Redesigning a minibinder for DnaK, one mutant at a time

The target is the chaperone protein DnaK from Collinsella stercoris, possibly only one domain of it.

Target sequence: MNKDEVDRMVKEAEANAEADKKRKEVVEVRNQADSLCYQAEKTIKDMDGKGSEELVKKVEAALVTLKETLKGDDAEKIKADTEALTKPLYELSAELYKQTEAAKGPEGAAGGEKKAADDVVDAEVVDEDKK

Starting binder, 78 residues: SDDAEKLLIQILEFMFSQVQRKRKEAKAGGEEARERYREKRKEVLDIFREALEFAEKYGLEREKKIVEKLLKELEAEQ

The predicted pose of the binder on its target:
């Protein structure tokens, strides 16, 4: 094998390694984005219209944008749109937790407030339970 | 609930990973990449400080531990 053949083989190996690295990056970025899309959809569903309408709309808009971007293979765009989803999703998820905690606060406070008998399942929200 | 706290933690860990990705780019890149890293790090630090206050207020012990760890790591980078 002459020097020129060795040089060509090294260049081909380097090109293959670089292509594999890029493909792995796209997969990782896509998997992260898919996970956040799933969590965003679940969070919106669990809010059941009870949270900030503005915040829900922000998450929905970012989610729609990211889902469109995921139809392609632009890793940089996927990263950017995933980042745009992350902050409003955290805020919405914290709001969901506050609402859940408000419903459970008396139970969690133990001896502070009375709501343990009313607050077990969705049917245990005070007004629904009395129907 | 346990599921809601797990989601909050997952989001915080993802934000941290975004900063680490930009840090890696900044090590290999020029001044623009370093500026993007600094901006993202500052943004996430502010979010984590608010998340720590939230976790303390609502007694979220697992989130508190995670946020404290991630805050210390981010602060040590500067």
């Amino acid at each position: 094998m002459n020097k020129d053949e060795v040089d060509r083989m090294v260049k081909e190996a380097e090109a293959n390694a670089e292509a594999d690295k890029k493909r792995k990056e796209v997969v990782e970025v896509r998997n992260q984005a898919d996970s956040l899309c799933y969590q965003a959809e679940k969070t919106i569903k669990d809010m059941d219209g009870k949270g900030s309408e503005e915040l829900v709309k922000k998450v929905e808009a970012a989610l729609v944008t990211l889902k469109e971007t995921l139809k392609g293979d632009d890793a940089e765009k996927i990263k950017a749109d995933t980042e745009a989803l992350t902050k409003p999703l955290y805020e919405l998820s914290a709001e969901l937790y506050k609402q859940t905690e408000a419903a459970k606060g008396p139970e969690g406070a133990a001896g502070g407030e009375k709501k343990a008998a009313d607050d077990v399942v969705d049917a245990e929200v005070v007004d629904e339970d009395k129907k | 609930s346990d599921d809601a706290e797990k989601l909050l933690i997952q989001i915080l860990e993802f934000m941290f990973s975004q900063v680490q990705r930009k840090r890696k780019e900044a090590k290999a890149g020029g001044e623009e990449a370093r500026e993007r890293y600094r901006e993202k790090r500052k943004e996430v630090l502010d979010i984590f400080r608010e998340a720590l206050e939230f976790a303390e207020k609502y007694g979220l012990e697992r989130e508190k531990k995670i946020v404290e760890k991630l805050l210390k790591e981010l602060e040590a980078e500067q």

Every structure described here is a computed model, and every reported effect rests on an interface score from a structure prediction model, not on a laboratory measurement.

The first mutant was A4K/I11A/E25Q/E43I, built on the starting binder as the template. In the template, the binder's Ala4 sat against the target's Tyr97, and Ile11, also on helix 1, nestled among Thr86, Leu89 and Tyr90. Glu25 formed a salt bridge with Lys79 but lay near the like-charged Glu76, while Glu43, on helix 2, rested on Lys87. The mutant was predicted to bind far worse, so the template stayed as it was. Lys4 reached Leu96, Tyr97 and Thr100, but Ala11 kept only a faint touch on Thr86, and Gln25 and Ile43 had no steady contact. Elsewhere, Lys22 lost its salt bridge with Glu83, and Phe54 let go of Tyr97 and Lys98. The shrunken side chain at position 11 probably contributed, though four edits together cannot be told apart.

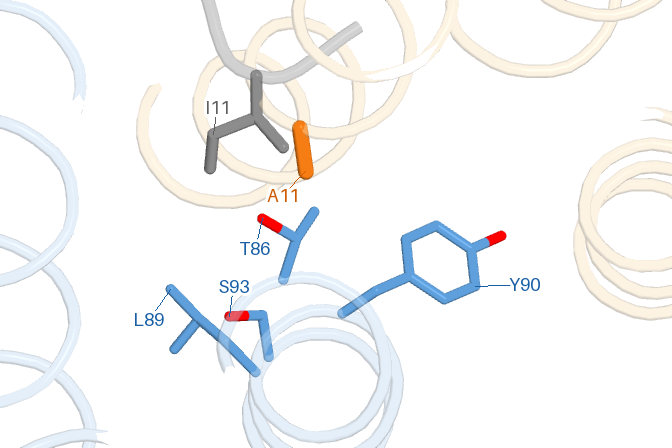
Close-up of I11A near the target's Thr86, Leu89, Tyr90 and Ser93, with the old side chain in gray, the new one in orange and the target's residues in blue. In every panel, a dashed line is a polar contact in that particular model; only those that persist from model to model count as bonds in the text.

The next mutant carried S1Y/Q10V/I11F/Q18H. In the template, Ser1 grazed the target's Tyr97 and Lys104, Gln10 grazed Gln39, Ile11 had its greasy contacts with Thr86, Leu89 and Tyr90, and Gln18 lay against Glu83. This mutant too was predicted to bind far worse, and none of its edits was kept. The model could not settle on a placement for the binder, so there are no new contacts to interpret. A larger aromatic ring at position 11 may have been hard to fit, but the blame could lie with any of the four.

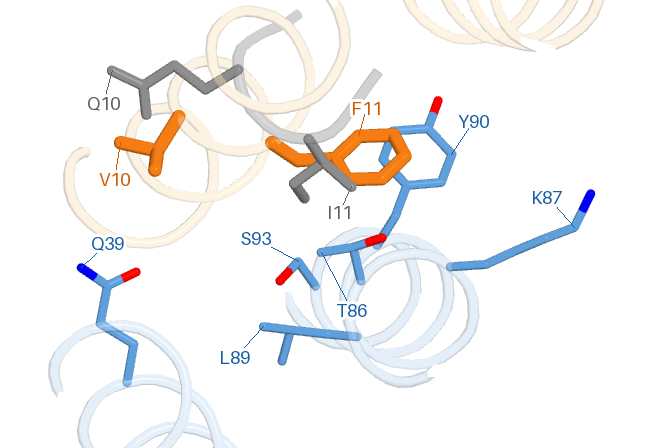
Close-up of I11F and Q10V, with the target's Gln39, Thr86, Lys87, Leu89, Tyr90 and Ser93.

A single edit followed: E43D, which shortens an acidic side chain on helix 2. The template's Glu43 rested on the target's Lys87. The mutant was predicted to bind about as well as the template, which was left unchanged. Asp43 had no steady contact with the target, so the touch on Lys87 seems to have been worth little in this setting.

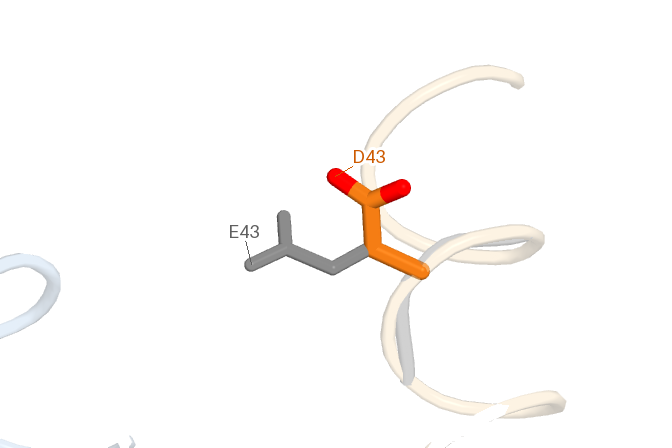
Close-up of E43D, with the old binder laid onto the new pose and no target residue close enough to be drawn.

E43D then came back in company, as M15V/R21Q/E43D/L60S. The template's Met15 covered the target's Thr86, Lys87 and Tyr90. Arg21 lay along Lys79 despite their matching charges, Glu43 sat on Lys87, and Leu60, in the loop after helix 2, pressed on Tyr97. The mutant was predicted to bind worse and was not carried forward. The binder shifted in its pose. Val15 and Ser60 held only faint contacts with Thr86 and Tyr97, Gln21 grazed Lys79, and Asp43 again touched nothing steadily. Asp3 gained a salt bridge with Lys42, and the backbone of Tyr58 a hydrogen bond to Tyr97, but Lys22 lost its salt bridge with Glu83, and Gln18 and Ile47 lost their contacts. Since E43D alone had made little difference, the other three edits are the likelier source, perhaps through lost greasy contact at positions 15 and 60.

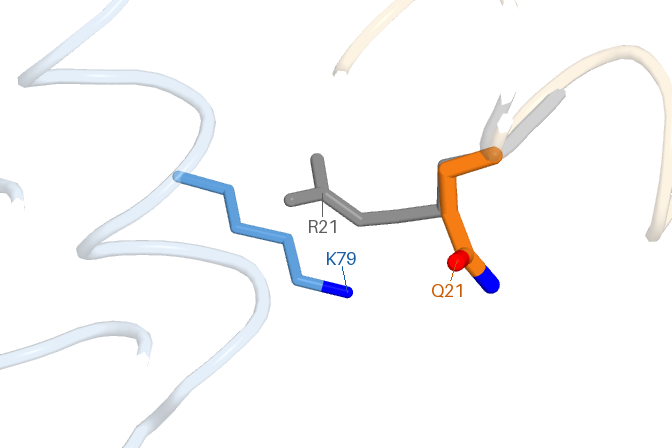
Close-up of R21Q, with the old binder laid onto the new pose and the target's Lys79.

I11S tested position 11 alone, replacing the isoleucine that touched the target's Thr86, Leu89 and Tyr90 with a small polar residue. The mutant was predicted to bind worse, and Ile11 stayed in the template. Ser11 made a hydrogen bond to Gln39 and still lay against Tyr90, while the backbone of Ser1 gained a hydrogen bond to Glu101. Those polar gains apparently did not make up for the greasy contact lost with Thr86 and Leu89.

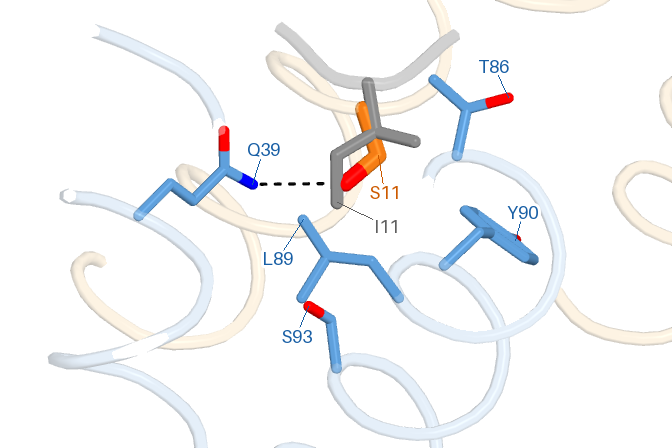
Close-up of I11S, with the target's Gln39, Thr86, Leu89, Tyr90 and Ser93.

The neighbouring position was next, with L12Q. The template's Leu12 lay against the target's Tyr90. The mutant was predicted to bind worse, and the template kept its leucine. Gln12 stayed on Tyr90 and even added a hydrogen bond to it. A likely reading is that this spot is greasy enough for burying a polar side chain to cost more than one hydrogen bond returns.

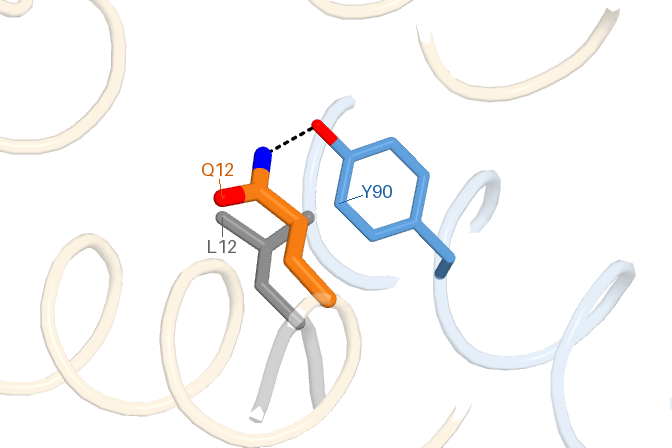
Close-up of L12Q, with the target's Tyr90.

F54L changed helix 2, where the template's Phe54 spread over the target's Ala94, Tyr97 and Lys98. The mutant was predicted to bind worse, so Phe54 remained. Leu54 held on to Ala94 and Lys98 but not to Tyr97. Ala4 also lost Tyr97 and Leu8 lost Ala94, while Ile47 gained Tyr90. Leucine is greasy but smaller and has no ring, which probably explains the weaker hold on Tyr97.

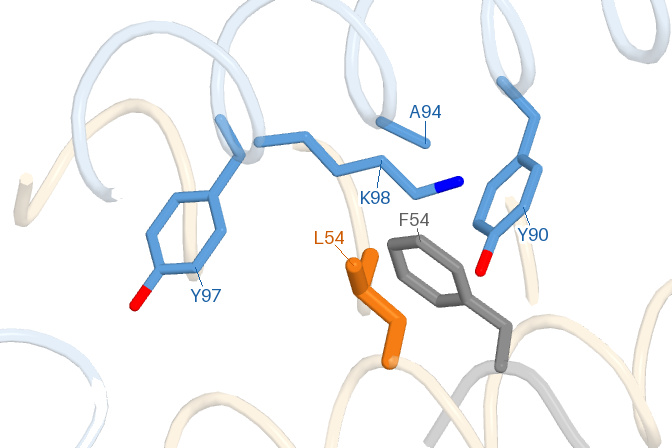
Close-up of F54L, with the target's Tyr90, Ala94, Tyr97 and Lys98.

The following mutant combined I11R/R21Y/E43R/F54I. It replaced Ile11 on the target's Thr86, Leu89 and Tyr90, Arg21 along Lys79, Glu43 on Lys87, and Phe54 across Ala94, Tyr97 and Lys98. It was predicted to bind far worse, and the template did not change. The model found no placement it could trust, so the new side chains cannot be read. Putting a charge at greasy position 11 and a positive charge at position 43, opposite Lys87, are both plausible causes, but neither was isolated.

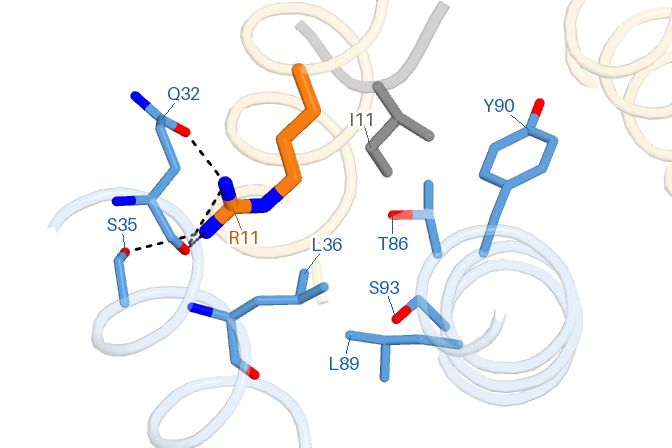
Close-up of I11R, with the target's Gln32, Ser35, Leu36, Thr86, Leu89, Tyr90 and Ser93.

Another set of helix 1 edits was I11M/L12M/R21L/E25S. In the template, Ile11 touched the target's Thr86, Leu89 and Tyr90, and Leu12 touched Tyr90. Arg21 lay along Lys79, and Glu25 paired with that same lysine while sitting close to Glu76. The mutant was predicted to bind far worse and was set aside. Again no dependable pose emerged. Methionine is greasy too, so polarity at positions 11 and 12 cannot be the explanation; losing Glu25's salt bridge may have mattered, but the contacts do not settle it.

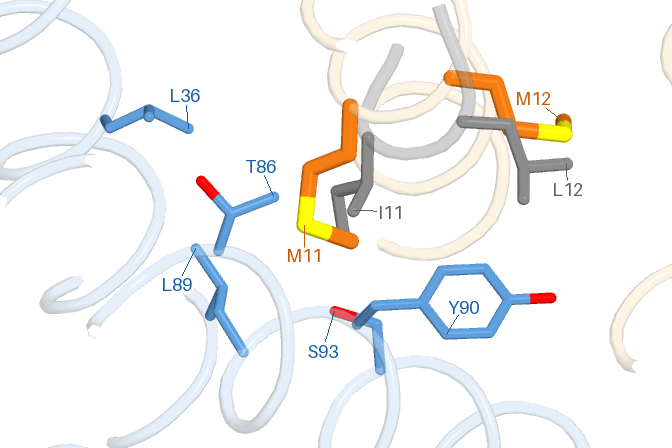
Close-up of I11M and L12M, with the target's Leu36, Thr86, Leu89, Tyr90 and Ser93.

Q18N trimmed a polar side chain that, in the template, lay against the target's Glu83. The mutant was predicted to bind about equally well, and the template kept Gln18. Asn18 still lay against Glu83. The two residues carry the same amide group, so the similar result is easy to accept.

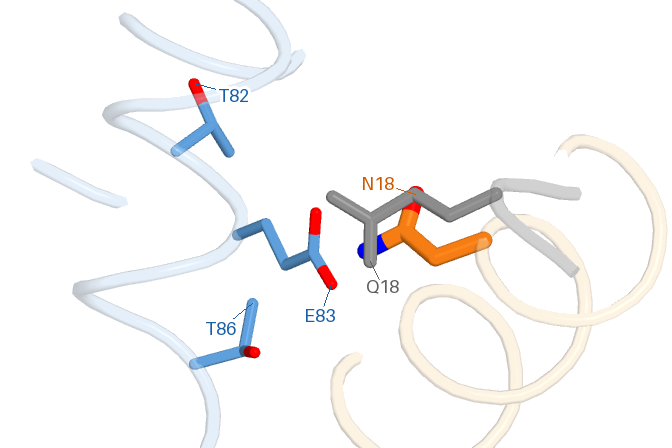
Close-up of Q18N, with the target's Thr82, Glu83 and Thr86.

E63D made a similar small cut on helix 3, where the template's Glu63 had a hydrogen bond to the target's Tyr90. The mutant was predicted to bind worse, and Glu63 was retained. Asp63 had no steady contact with the target. It keeps the acid but is shorter, and probably could not reach Tyr90.

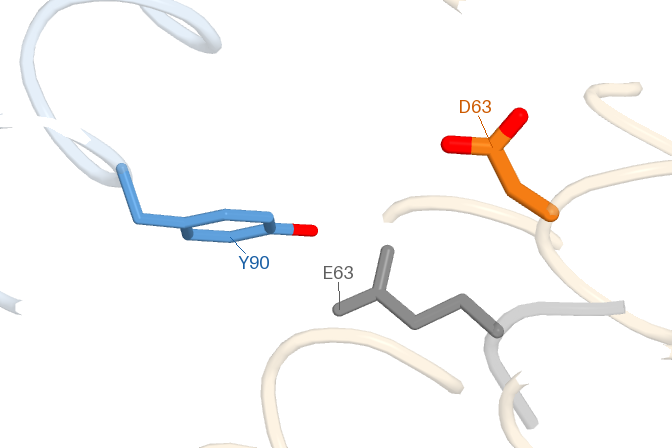
Close-up of E63D, with the target's Tyr90.

F14R swapped a large greasy residue on helix 1 for a long, positively charged one. The template's Phe14 lay against the target's Gln32, Leu36, Thr82 and Thr86. The mutant was predicted to bind far better and became the new template, so Arg14 was carried forward. Its side chain formed a hydrogen bond to the backbone of Gln32 and another to Ser35, while still lying against Leu36. Most of the residues around this position are polar, which probably suits arginine better than phenylalanine.

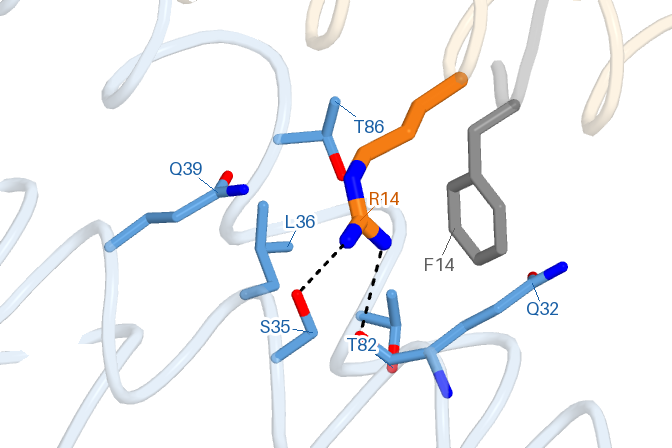
Close-up of F14R, with the target's Gln32, Ser35, Leu36, Gln39, Thr82 and Thr86.

On that new template came L12M/R14Y/K57L/L60Y. Leu12 touched the target's Tyr90, Arg14 had its hydrogen bonds to Gln32 and Ser35 and its contact with Leu36, Leu60 pressed on Tyr97, and Lys57 had no steady contact. The mutant was predicted to bind far worse, and Arg14 stayed. No reliable pose came out of the model. Losing arginine's hydrogen bonds is one possible cause among four edits.

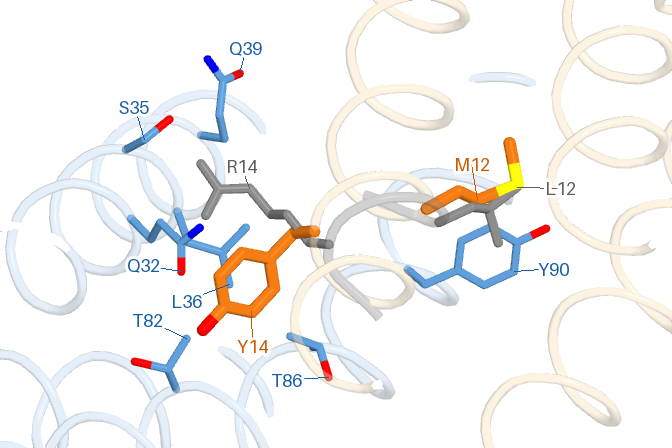
Close-up of R14Y and L12M, with the target's Gln32, Ser35, Leu36, Gln39, Thr82, Thr86 and Tyr90.

L12Q was then tried again, this time beside Arg14. Leu12 still rested on the target's Tyr90 in the new template. The mutant was predicted to bind worse, as it had been on the earlier template, and leucine stayed. Gln12 once more packed against Tyr90 with a hydrogen bond to it. The pose shifted, with Leu7 gaining Ser93, Ile47 gaining Tyr90 and Leu8 losing Tyr97. The same cost of placing a polar group in a greasy spot fits both results.

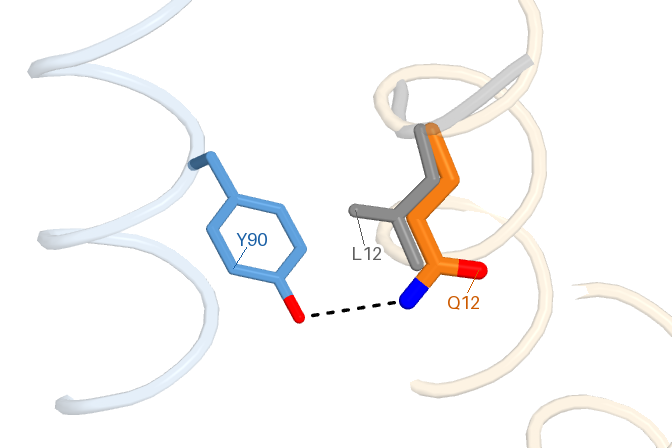
Close-up of L12Q in the Arg14 background, with the target's Tyr90.

The next mutant, I11L/F16Y/R21S/K22R, stayed on helix 1. In the template, Ile11 touched the target's Leu89 and Tyr90, Phe16 had no steady contact, Arg21 lay along Lys79, and Lys22 formed a salt bridge with Glu83. The mutant was predicted to bind better, and all four edits passed into the template. Leu11 touched Thr86, Leu89 and Tyr90, Arg22 kept the salt bridge with Glu83, and neither Tyr16 nor Ser21 had a steady contact. The pose shifted: Arg14 gained Thr86 but lost its hydrogen bond to Ser35, Leu8 lost Tyr97, and Met15 lost Lys87. Removing a positive charge from beside Lys79 may have helped, but no single edit can claim the gain.

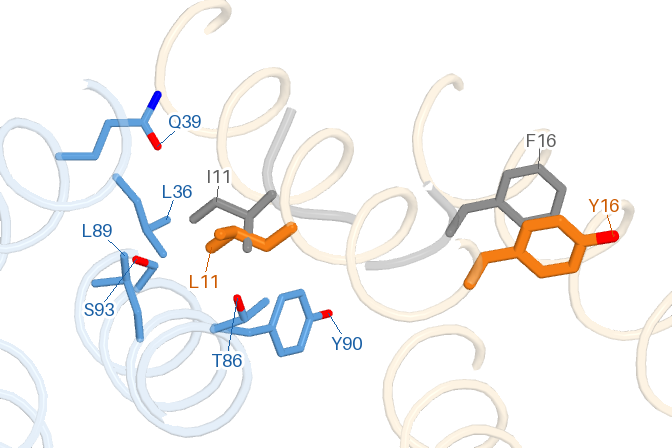
Close-up of I11L and F16Y, with the target's Leu36, Gln39, Thr86, Leu89, Tyr90 and Ser93.

K69R exchanged one positive residue for another on helix 3, at a position with no steady target contact. The mutant was predicted to bind about the same, and Lys69 stayed. Arg69 did not touch the target either, though Gln18 picked up a hydrogen bond to Thr86. A conservative swap away from the interface would be expected to matter little.

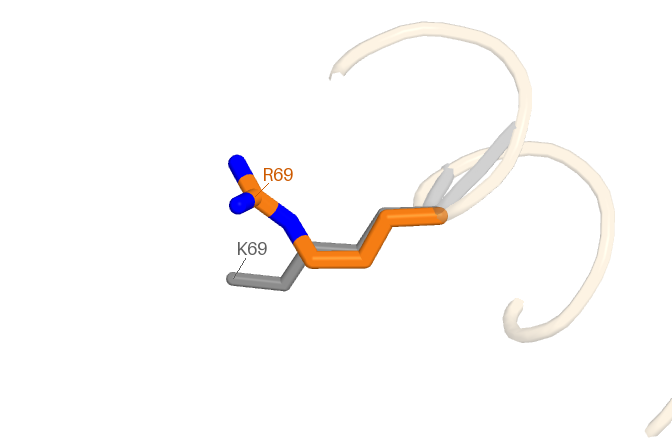
Close-up of K69R, with the old binder laid onto the new pose and no target residue close enough to be drawn.

S1R/Y58F/L60N/E63Y spread its edits more widely. In the template, Ser1 grazed the target's Tyr97 and Glu101, Tyr58 lay against Tyr97 and Lys98, Leu60 pressed on Tyr97, and Glu63 had its hydrogen bond to Tyr90. The mutant was predicted to bind worse and was dropped. Arg1 reached Thr100 and Lys104, the latter a like charge. Phe58 moved to Lys98 and Glu101, Asn60 only grazed Tyr97, and Tyr63 kept a hydrogen bond to Tyr90. The pose shifted, bringing Leu7 to Ser93, Leu8 to Tyr97 and Gln18 into a hydrogen bond with Thr86, while Ala51 lost Tyr90. Weaker cover of Tyr97 from positions 58 and 60 may be part of the cause, though the edits were not separated.

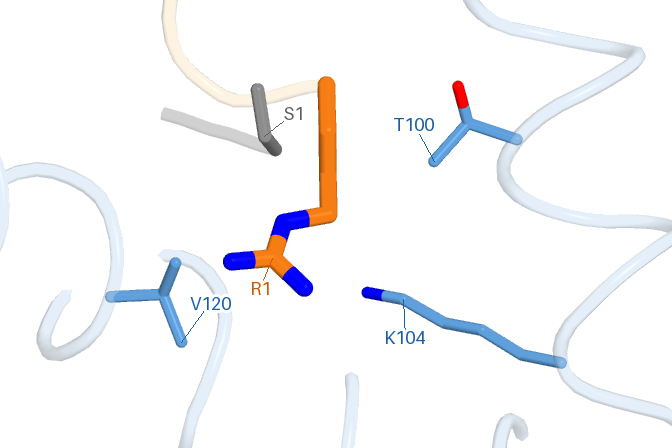
Close-up of S1R, with the old binder laid onto the new pose and the target's Thr100, Lys104 and Val120.

L8F enlarged a greasy residue that, in the template, touched the target's Tyr90, Ser93 and Ala94. The mutant was predicted to bind worse, and Leu8 stayed. Phe8 lay against Tyr90, Ala94 and Tyr97. Around it, Leu11 lost Thr86, Glu63 traded its hydrogen bond to Tyr90 for one to Tyr97, Ile47 gained Tyr90, and Gln18 gained a hydrogen bond to Thr86. The bulkier ring probably disturbed its neighbours more than its own contacts repaid.

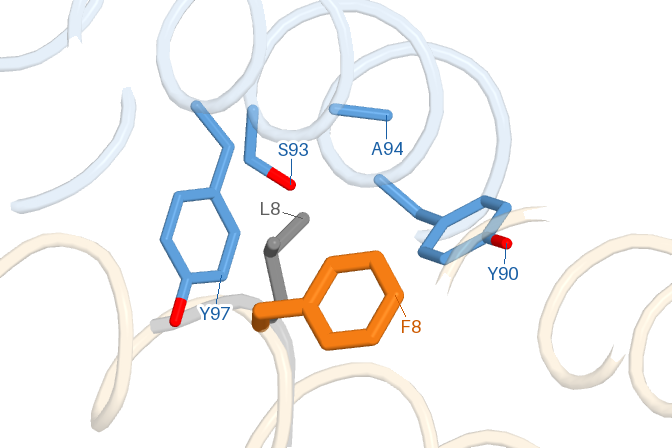
Close-up of L8F, with the old binder laid onto the new pose and the target's Tyr90, Ser93, Ala94 and Tyr97.

L8M put a slimmer greasy side chain at the same position, again replacing the leucine on Tyr90, Ser93 and Ala94. The mutant was predicted to bind about as well as the template, which kept Leu8. Met8 held all three contacts and added Tyr97, and Met15 regained Lys87. Methionine is greasy and flexible without a ring's bulk, which may be why it was tolerated.

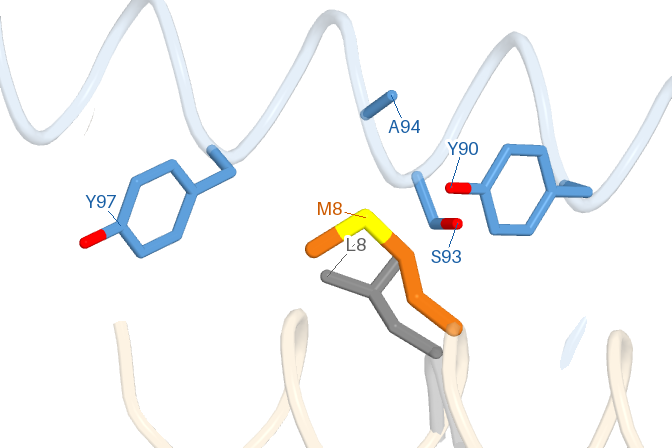
Close-up of L8M, with the target's Tyr90, Ser93, Ala94 and Tyr97.

The best design overall was therefore the template from the I11L/F16Y/R21S/K22R step, which also carries F14R. It is predicted to bind far better than the starting binder.

Final binder: SDDAEKLLIQLLERMYSQVQSRRKEAKAGGEEARERYREKRKEVLDIFREALEFAEKYGLEREKKIVEKLLKELEAEQ

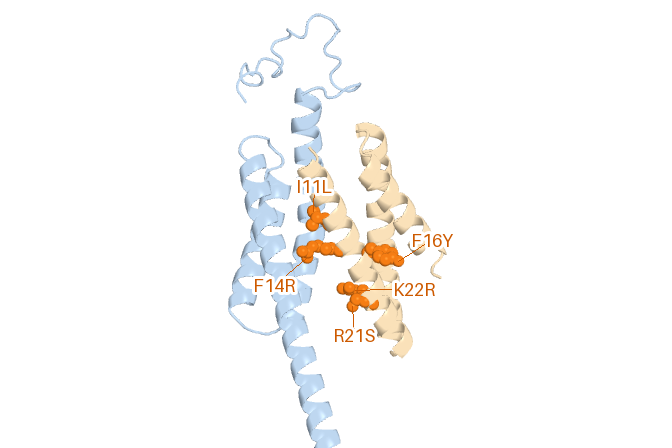
The whole final complex, with the target in pale blue, the binder in pale orange and the side chains that differ from the start shown as orange spheres.

What the predictions favor here is a greasy strip on the binder's helix 1, facing the target's Tyr90 and its neighbours. Position 8 suits leucine or methionine but not phenylalanine. Position 12 wants leucine over glutamine, a result seen on two templates. Position 11 wants a greasy residue over serine; leucine sits there in the final design, though its own share of the gain is unknown. On helix 2, position 54 favors phenylalanine, whose ring covers Ala94, Tyr97 and Lys98.

Polar contacts count where they fit. Arginine at position 14, among Gln32, Leu36 and Thr86, gave the clearest predicted gain. Glutamate at position 63 is favored over the shorter aspartate for reaching Tyr90. A positive residue at position 22 can pair with Glu83. Positions 18 and 43 tolerated slight shortening.

The predictions speak against polar side chains at positions 11 and 12 and added bulk at position 8. More tentatively, because the edits came in groups, they advise against thinning the greasy contacts at positions 15 and 60 and against placing positive charge beside the target's Lys79 or Lys104.